Side-chain replacements in a minibinder against ribosomal protein L31

The target was 60S ribosomal protein L31 from Dikarya.

Target sequence: MSSKKPSGKATRSAIADVVAREYTIHLHKRLHGVTFKKRAPRAIKEIKEFATKAMGTSDVRLDPQLNKKVWEQGVKGVPYRLRIRISRRRNDEEGAKEKLYSYVQAVNVKNPKGLHTVVVEE

Starting minibinder sequence: SQEERDERIARRLIKPFAFAYMGADSQDEQRRAFRRFMRRIRAAGLGGDTEEEQAEYMAKLNPLIFEALEEADEALSQ

Structure prediction before any mutation:
Amino acid sequence: MSSKKPSGKATRSAIADVVAREYTIHLHKRLHGVTFKKRAPRAIKEIKEFATKAMGTSDVRLDPQLNKKVWEQGVKGVPYRLRIRISRRRNDEEGAKEKLYSYVQAVNVKNPKGLHTVVVEE
Amino acid sequence: SQEERDERIARRLIKPFAFAYMGADSQDEQRRAFRRFMRRIRAAGLGGDTEEEQAEYMAKLNPLIFEALEEADEALSQ
């Protein structure tokens, strides 16, 4: 009669694979000392590394508008602190090496200063 | 293959962009180099017709662009 509902591993792995969270990335600290010529490519690299650490995926894809803004404006166009949403999604492509990937979007806020990390459902 | 042909064309457009970008004397020159690159990508028929499609394609090119920027940086520092 007793139900086998051990707390733990099974609930964690199945549900947590797909998640979305909002973060504030402190680009000014990550770009300190970087020459102006290299700041845009470094900003992209830093955003991707941040997402990999946050979501555990090596496949990180940037929202096209975020990517375009970084390349067009360089450091001046990328906010000092950037609010982003990182979504981990299933990779349904044939031959995919990993089953999950991360997607990063800029979140448009008027004043991102002081915002906390939050979990965004679906 | 089509994918190999597209990548070959993209690399031919990326290289002049990378050299213009790393050789720029100002951020204004960098912005102009980037916009010229985007126009050339569109003119070559890569990445589609809309700004959204072009932006998506640009994001896919990032690994190739980073490679070319490193090559340009090394070449220009000699």

All structures and binding outcomes here were predicted by modelling, and none was measured.

Step 1. The replacement E56V was made in helix 3 of the binder, where Glu56 rested against the target's Pro64. Predicted binding was essentially unchanged, and the starting design remained the current lead. Valine lay against the same proline, which suggested that this contact needed some hydrocarbon surface but had little use for a negative charge.

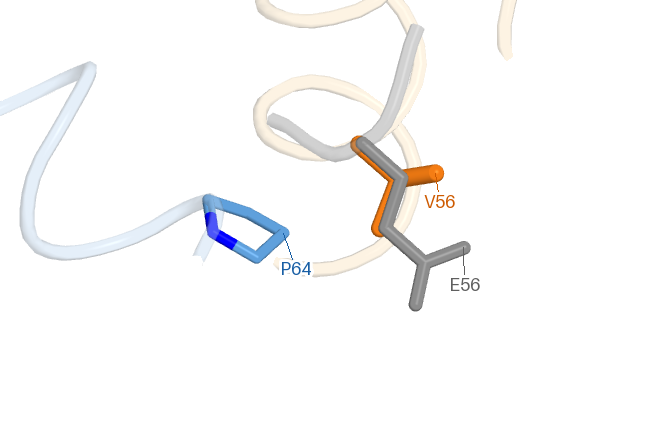
The E56V site, with the binder's old side chain in gray, its new one in orange and the target's Pro64 in blue. Dashes in these pictures mark polar contacts in a single prediction; only those that persist from model to model count as bonds in the text.

Step 2. N62S shortened the binder's Asn62, a helix 3 residue that formed hydrogen bonds with Asn67 and Trp71 of the target. The variant was predicted to bind more weakly and was set aside. No reliable bound arrangement emerged, so the serine's contacts could not be assigned. Serine can also form hydrogen bonds, but it may have been too short to reach the partners of the asparagine.

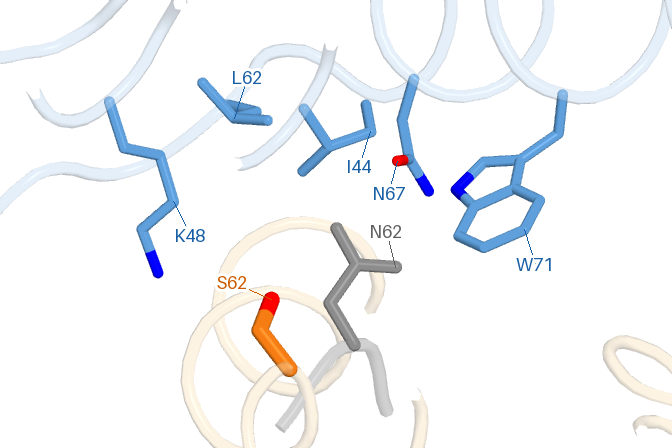
N62S with target residues Ile44, Lys48, Leu62, Asn67 and Trp71.

Step 3. In helix 1, Y21V exchanged the binder's Tyr21, which lay against the target's Trp71, for a small branched residue. The result was a predicted loss, and tyrosine was kept. The modelled complex was too uncertain to show what valine touched. A plausible explanation was that it lacked the reach and broad face that an aromatic ring offers to a tryptophan.

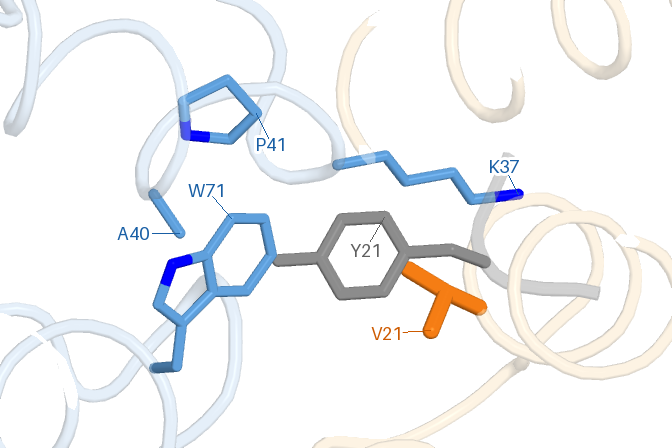
Y21V with Lys37, Ala40, Pro41 and Trp71 of the target.

Step 4. Y21F removed only the hydroxyl from the same binder tyrosine beside the target's Trp71. This replacement was expected to enhance affinity, and the variant became the current lead. Phe21 preserved the contact with Trp71. The ring therefore seemed to be the useful part, while the hydroxyl may have carried a cost for shedding water that no hydrogen bond repaid.

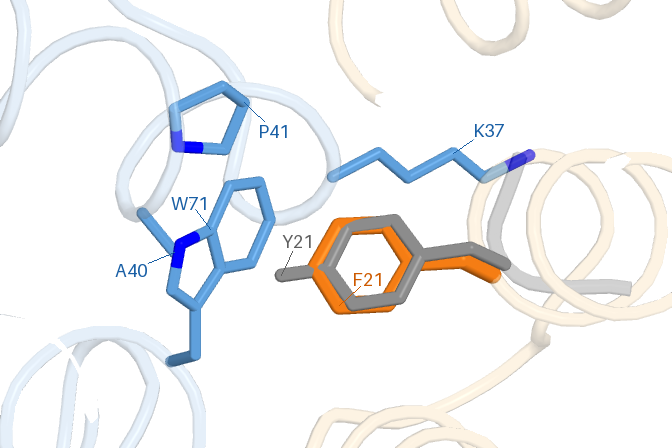
Y21F with Lys37, Ala40, Pro41 and Trp71 of the target.

Step 5. F21L put leucine in place of the binder's Phe21, the helix 1 ring in contact with the target's Trp71. A large predicted loss followed, so phenylalanine stayed. The leucine variant could not be placed on the target with confidence. Taken with the valine result, this suggested that hydrophobicity alone was insufficient at position 21 and that the flat aromatic shape mattered.

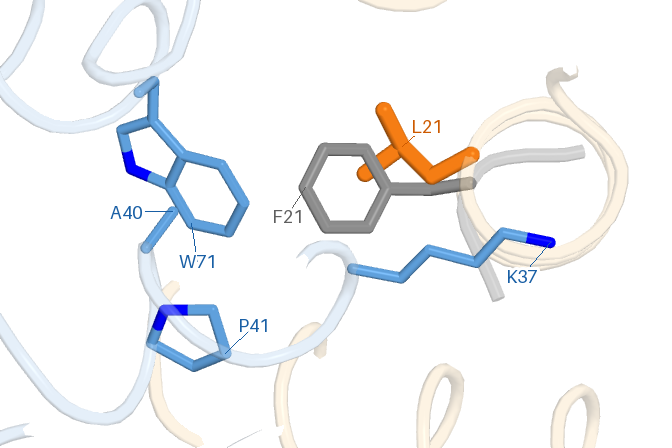
F21L with Lys37, Ala40, Pro41 and Trp71 of the target.

Step 6. A59V enlarged the binder's Ala59, which touched the target's Asn67 from helix 3. The variant was predicted to bind much more tightly and took over as the current lead. Val59 kept the contact with Asn67 and also reached the target's Pro64, although the binder's Phe66 lost a contact with the target's Lys45. The added methyl groups probably filled space that alanine had left open.

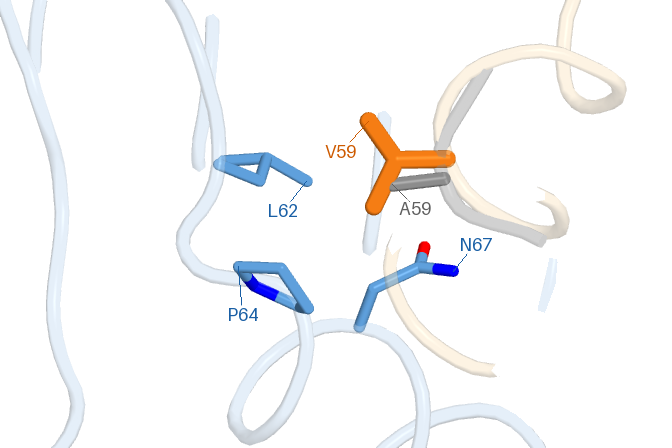
A59V with target residues Leu62, Pro64 and Asn67.

Step 7. M22K introduced a positive charge into helix 1, where the binder's Met22 lay against the target's Lys38 and made a backbone hydrogen bond to its Lys37. The change was expected to reduce affinity sharply and was dropped. Lys22 retained the backbone bond but not the packing, and the salt bridge from the binder's Asp73 to Lys38 also disappeared. Repulsion between the new lysine and these target lysines was a likely cause.

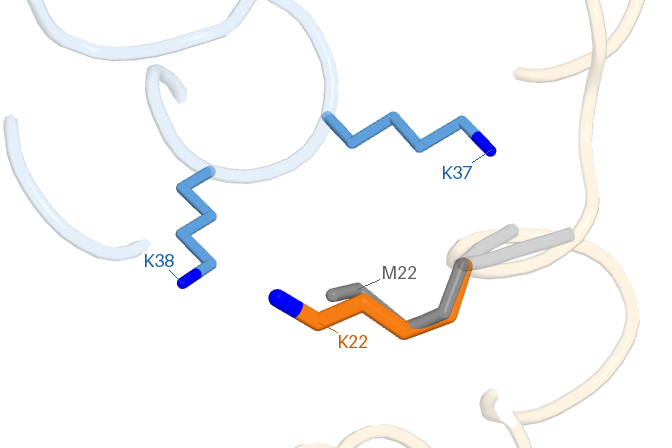
M22K with the target's Lys37 and Lys38.

Step 8. L69I exchanged the binder's Leu69 for its isomer, at a helix 3 position that contacted Pro41 and Trp71 of the target. Weaker binding was predicted, and leucine was retained. Ile69 made no persistent contact with the target. Because isoleucine branches closer to the backbone, it probably could not put its bulk where the forked tip of leucine had met the target's rings.

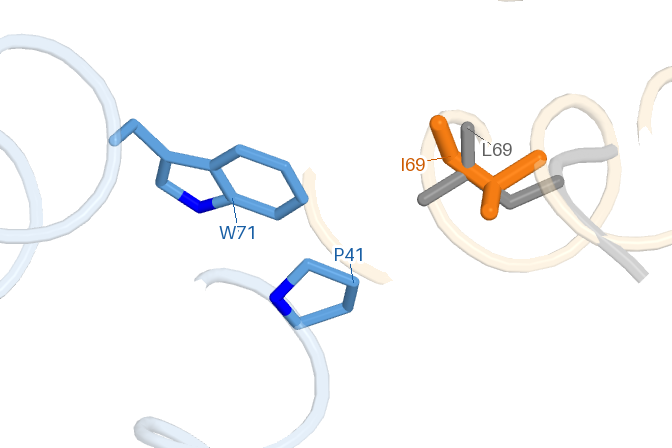
L69I with the target's Pro41 and Trp71.

Step 9. E56V was tried again, now in a binder carrying Phe21 and Val59, with Glu56 of helix 3 still against the target's Pro64. The prediction showed no appreciable change, and the current lead stood. Val56 again preserved the proline contact, so the position appeared to accept either side chain even with a larger neighbour at position 59.

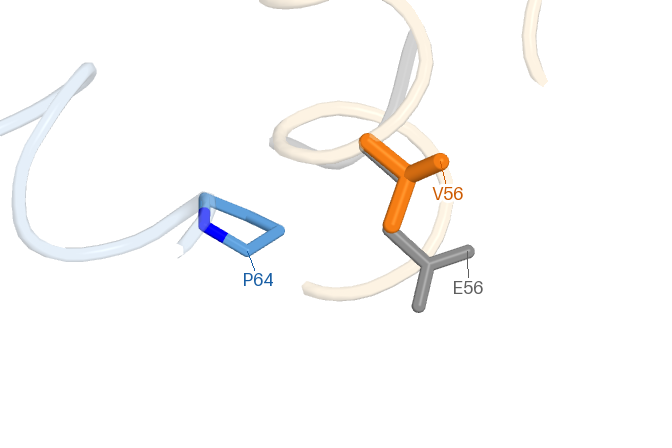
E56V with the target's Pro64.

Step 10. R31E reversed the charge of the binder's Arg31, a helix 2 residue that only grazed the target's Glu72 and Val75. This replacement was expected to hurt and was not kept. Glu31 settled against the target's Lys76 and formed a salt bridge with it. Elsewhere in the binder, Phe21 gained a contact with Val75, while Phe34 lost its contact with Glu72. That lost packing, perhaps together with repulsion between Glu31 and Glu72, may have outweighed the new salt bridge.

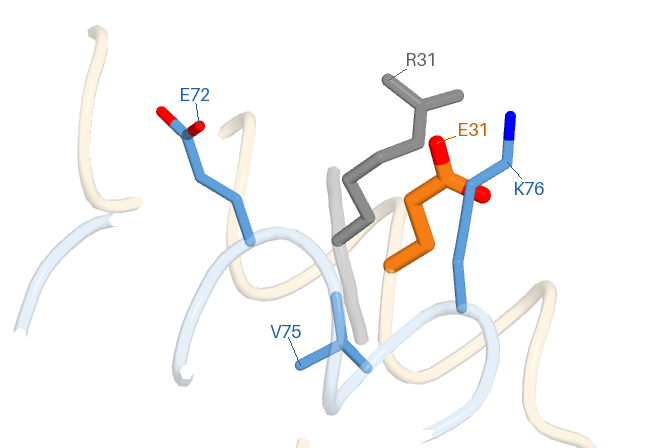
R31E with target residues Glu72, Val75 and Lys76.

Step 11. M22Y placed an aromatic ring in helix 1, where the binder's Met22 touched the target's Lys38 and made a backbone hydrogen bond to its Lys37. The variant was predicted to bind about as tightly as the current lead, so methionine stayed. Tyr22 kept the backbone bond and spread across the target's Lys37, Lys38 and Pro41. The contacts did not explain why this wider coverage brought no benefit, but the position seemed to tolerate large uncharged side chains far better than lysine.

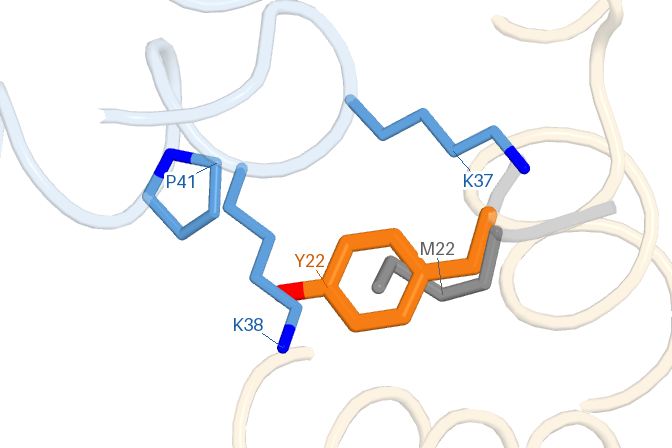
M22Y with target residues Lys37, Lys38 and Pro41.

Step 12. A24Q lengthened the binder's Ala24, which sat in the loop after helix 1 and made only glancing contact with the target's Phe36 and Lys37. The outcome was a predicted loss, and alanine was kept. Gln24 touched the same residues just as lightly, so the contacts offered no explanation.

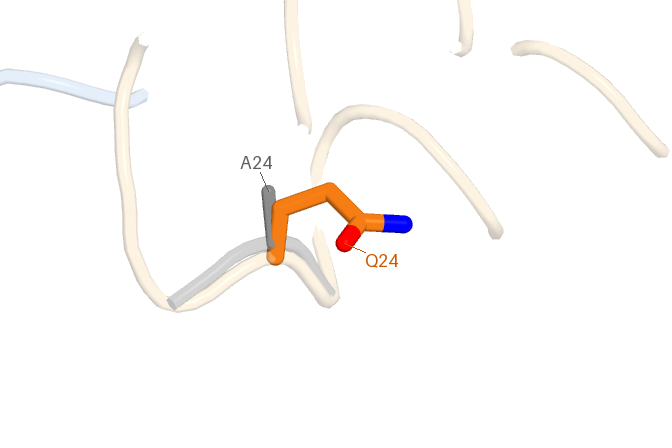
The A24Q site on the binder, with no target residue near enough to be drawn.

Step 13. M58L altered helix 3 at the binder's Met58, which in the current lead merely brushed the target's Asn67. A predicted gain made this variant the current lead. Leu58 fitted against Lys68 and Trp71 of the target. Its branched, less flexible side chain probably sat more steadily than methionine against the tryptophan ring and the hydrocarbon stem of the lysine.

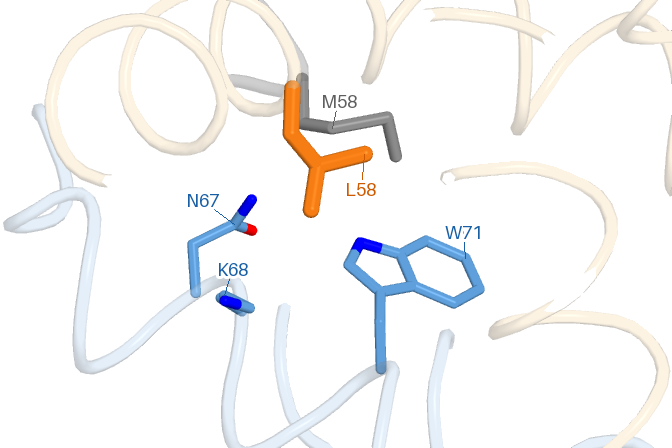
M58L with target residues Asn67, Lys68 and Trp71.

Step 14. D25P put proline in the loop after helix 1, where the binder's Asp25 had only slight contact with the target's Phe36. It was expected neither to help nor to hurt, and was not carried forward. Pro25 remained at the fringe of Phe36. Proline restricts the backbone, but stiffening this spot and removing its charge apparently had little net effect.

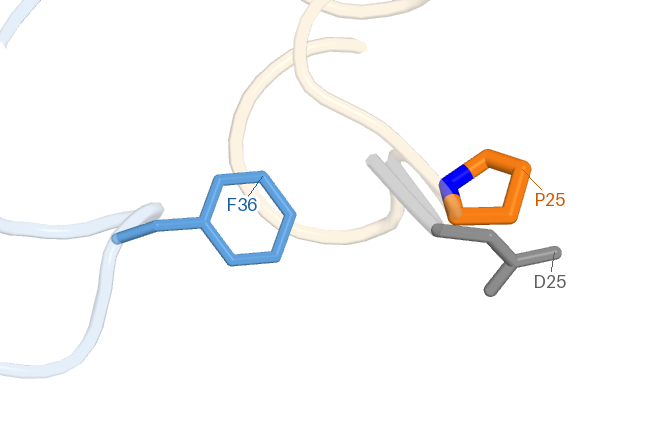
D25P with the target's Phe36.

Step 15. E51Q neutralized the binder's Glu51, a helix 3 residue that formed a salt bridge with the target's Lys68. Predicted affinity stayed about level, and glutamate was retained. Gln51 had no lasting contact with the target. The bridge thus seemed to contribute little, as is common when water competes for charged groups at a protein surface.

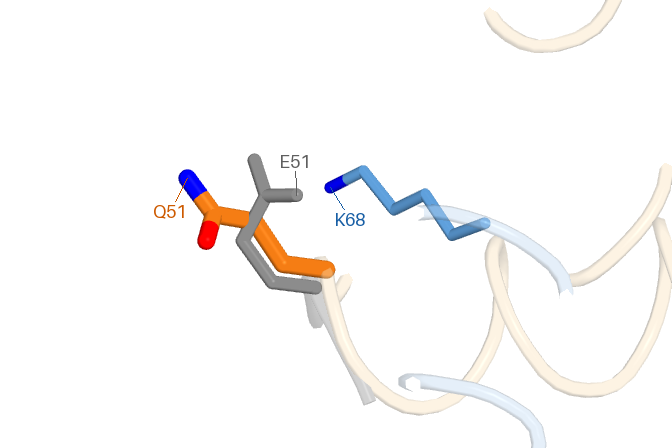
E51Q with the target's Lys68.

Step 16. G23A added a methyl group to the binder's Gly23, which lay at the end of helix 1 and scarcely met the target's Lys37. No meaningful change in binding was predicted, and the current lead was kept. Ala23 was equally marginal to Lys37, suggesting that the methyl group had room but little to rest against.

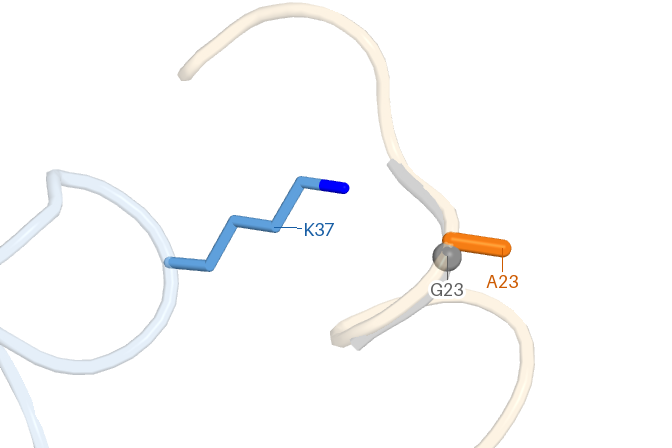
G23A with the target's Lys37.

The best design overall was the one from step 13, which combined Y21F, M58L and A59V. It was predicted to bind much more tightly than the starting design, and its interface was modelled with confidence.

Final minibinder sequence: SQEERDERIARRLIKPFAFAFMGADSQDEQRRAFRRFMRRIRAAGLGGDTEEEQAEYLVKLNPLIFEALEEADEALSQ

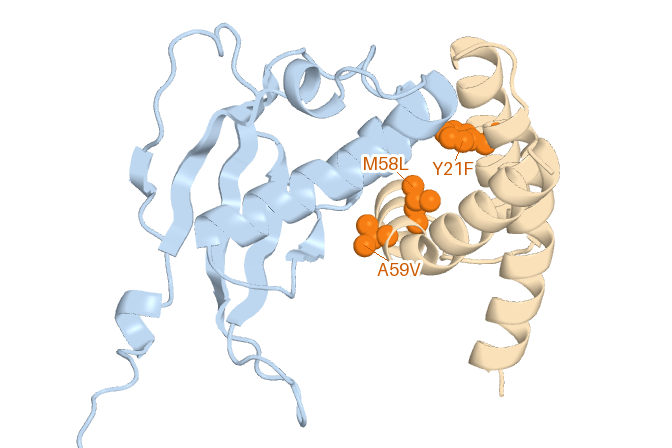
The whole final complex, with the target in pale blue, the binder in pale orange and the side chains that differ from the start as orange spheres.

Above all, the predictions favored close hydrophobic packing around the target's Trp71 and the nearby Pro41 and Ile44. The binder supplied this through Phe21, Phe34, Leu58, Ile65, Phe66 and Leu69, although positions 34, 65 and 66 were never varied. Position 21 did best with an aromatic ring, with phenylalanine ahead of tyrosine, and leucine was preferred to methionine at 58 and to isoleucine at 69. At position 59, valine was strongly favored over alanine against the target's Pro64 and Asn67.

Among the polar contacts, the predictions favored keeping the binder's Asn62, which hydrogen-bonded to the target's Asn67 and Trp71. Beside the target's Lys37 and Lys38, they favored a large uncharged residue at binder position 22, either methionine or tyrosine, with the salt bridge from the binder's Asp73 left intact. Binder positions 23, 25, 51 and 56 tolerated the replacements tried. The binder changes to avoid, on these predictions, were valine or leucine at 21, lysine at 22, glutamine at 24, glutamate at 31, serine at 62 and isoleucine at 69.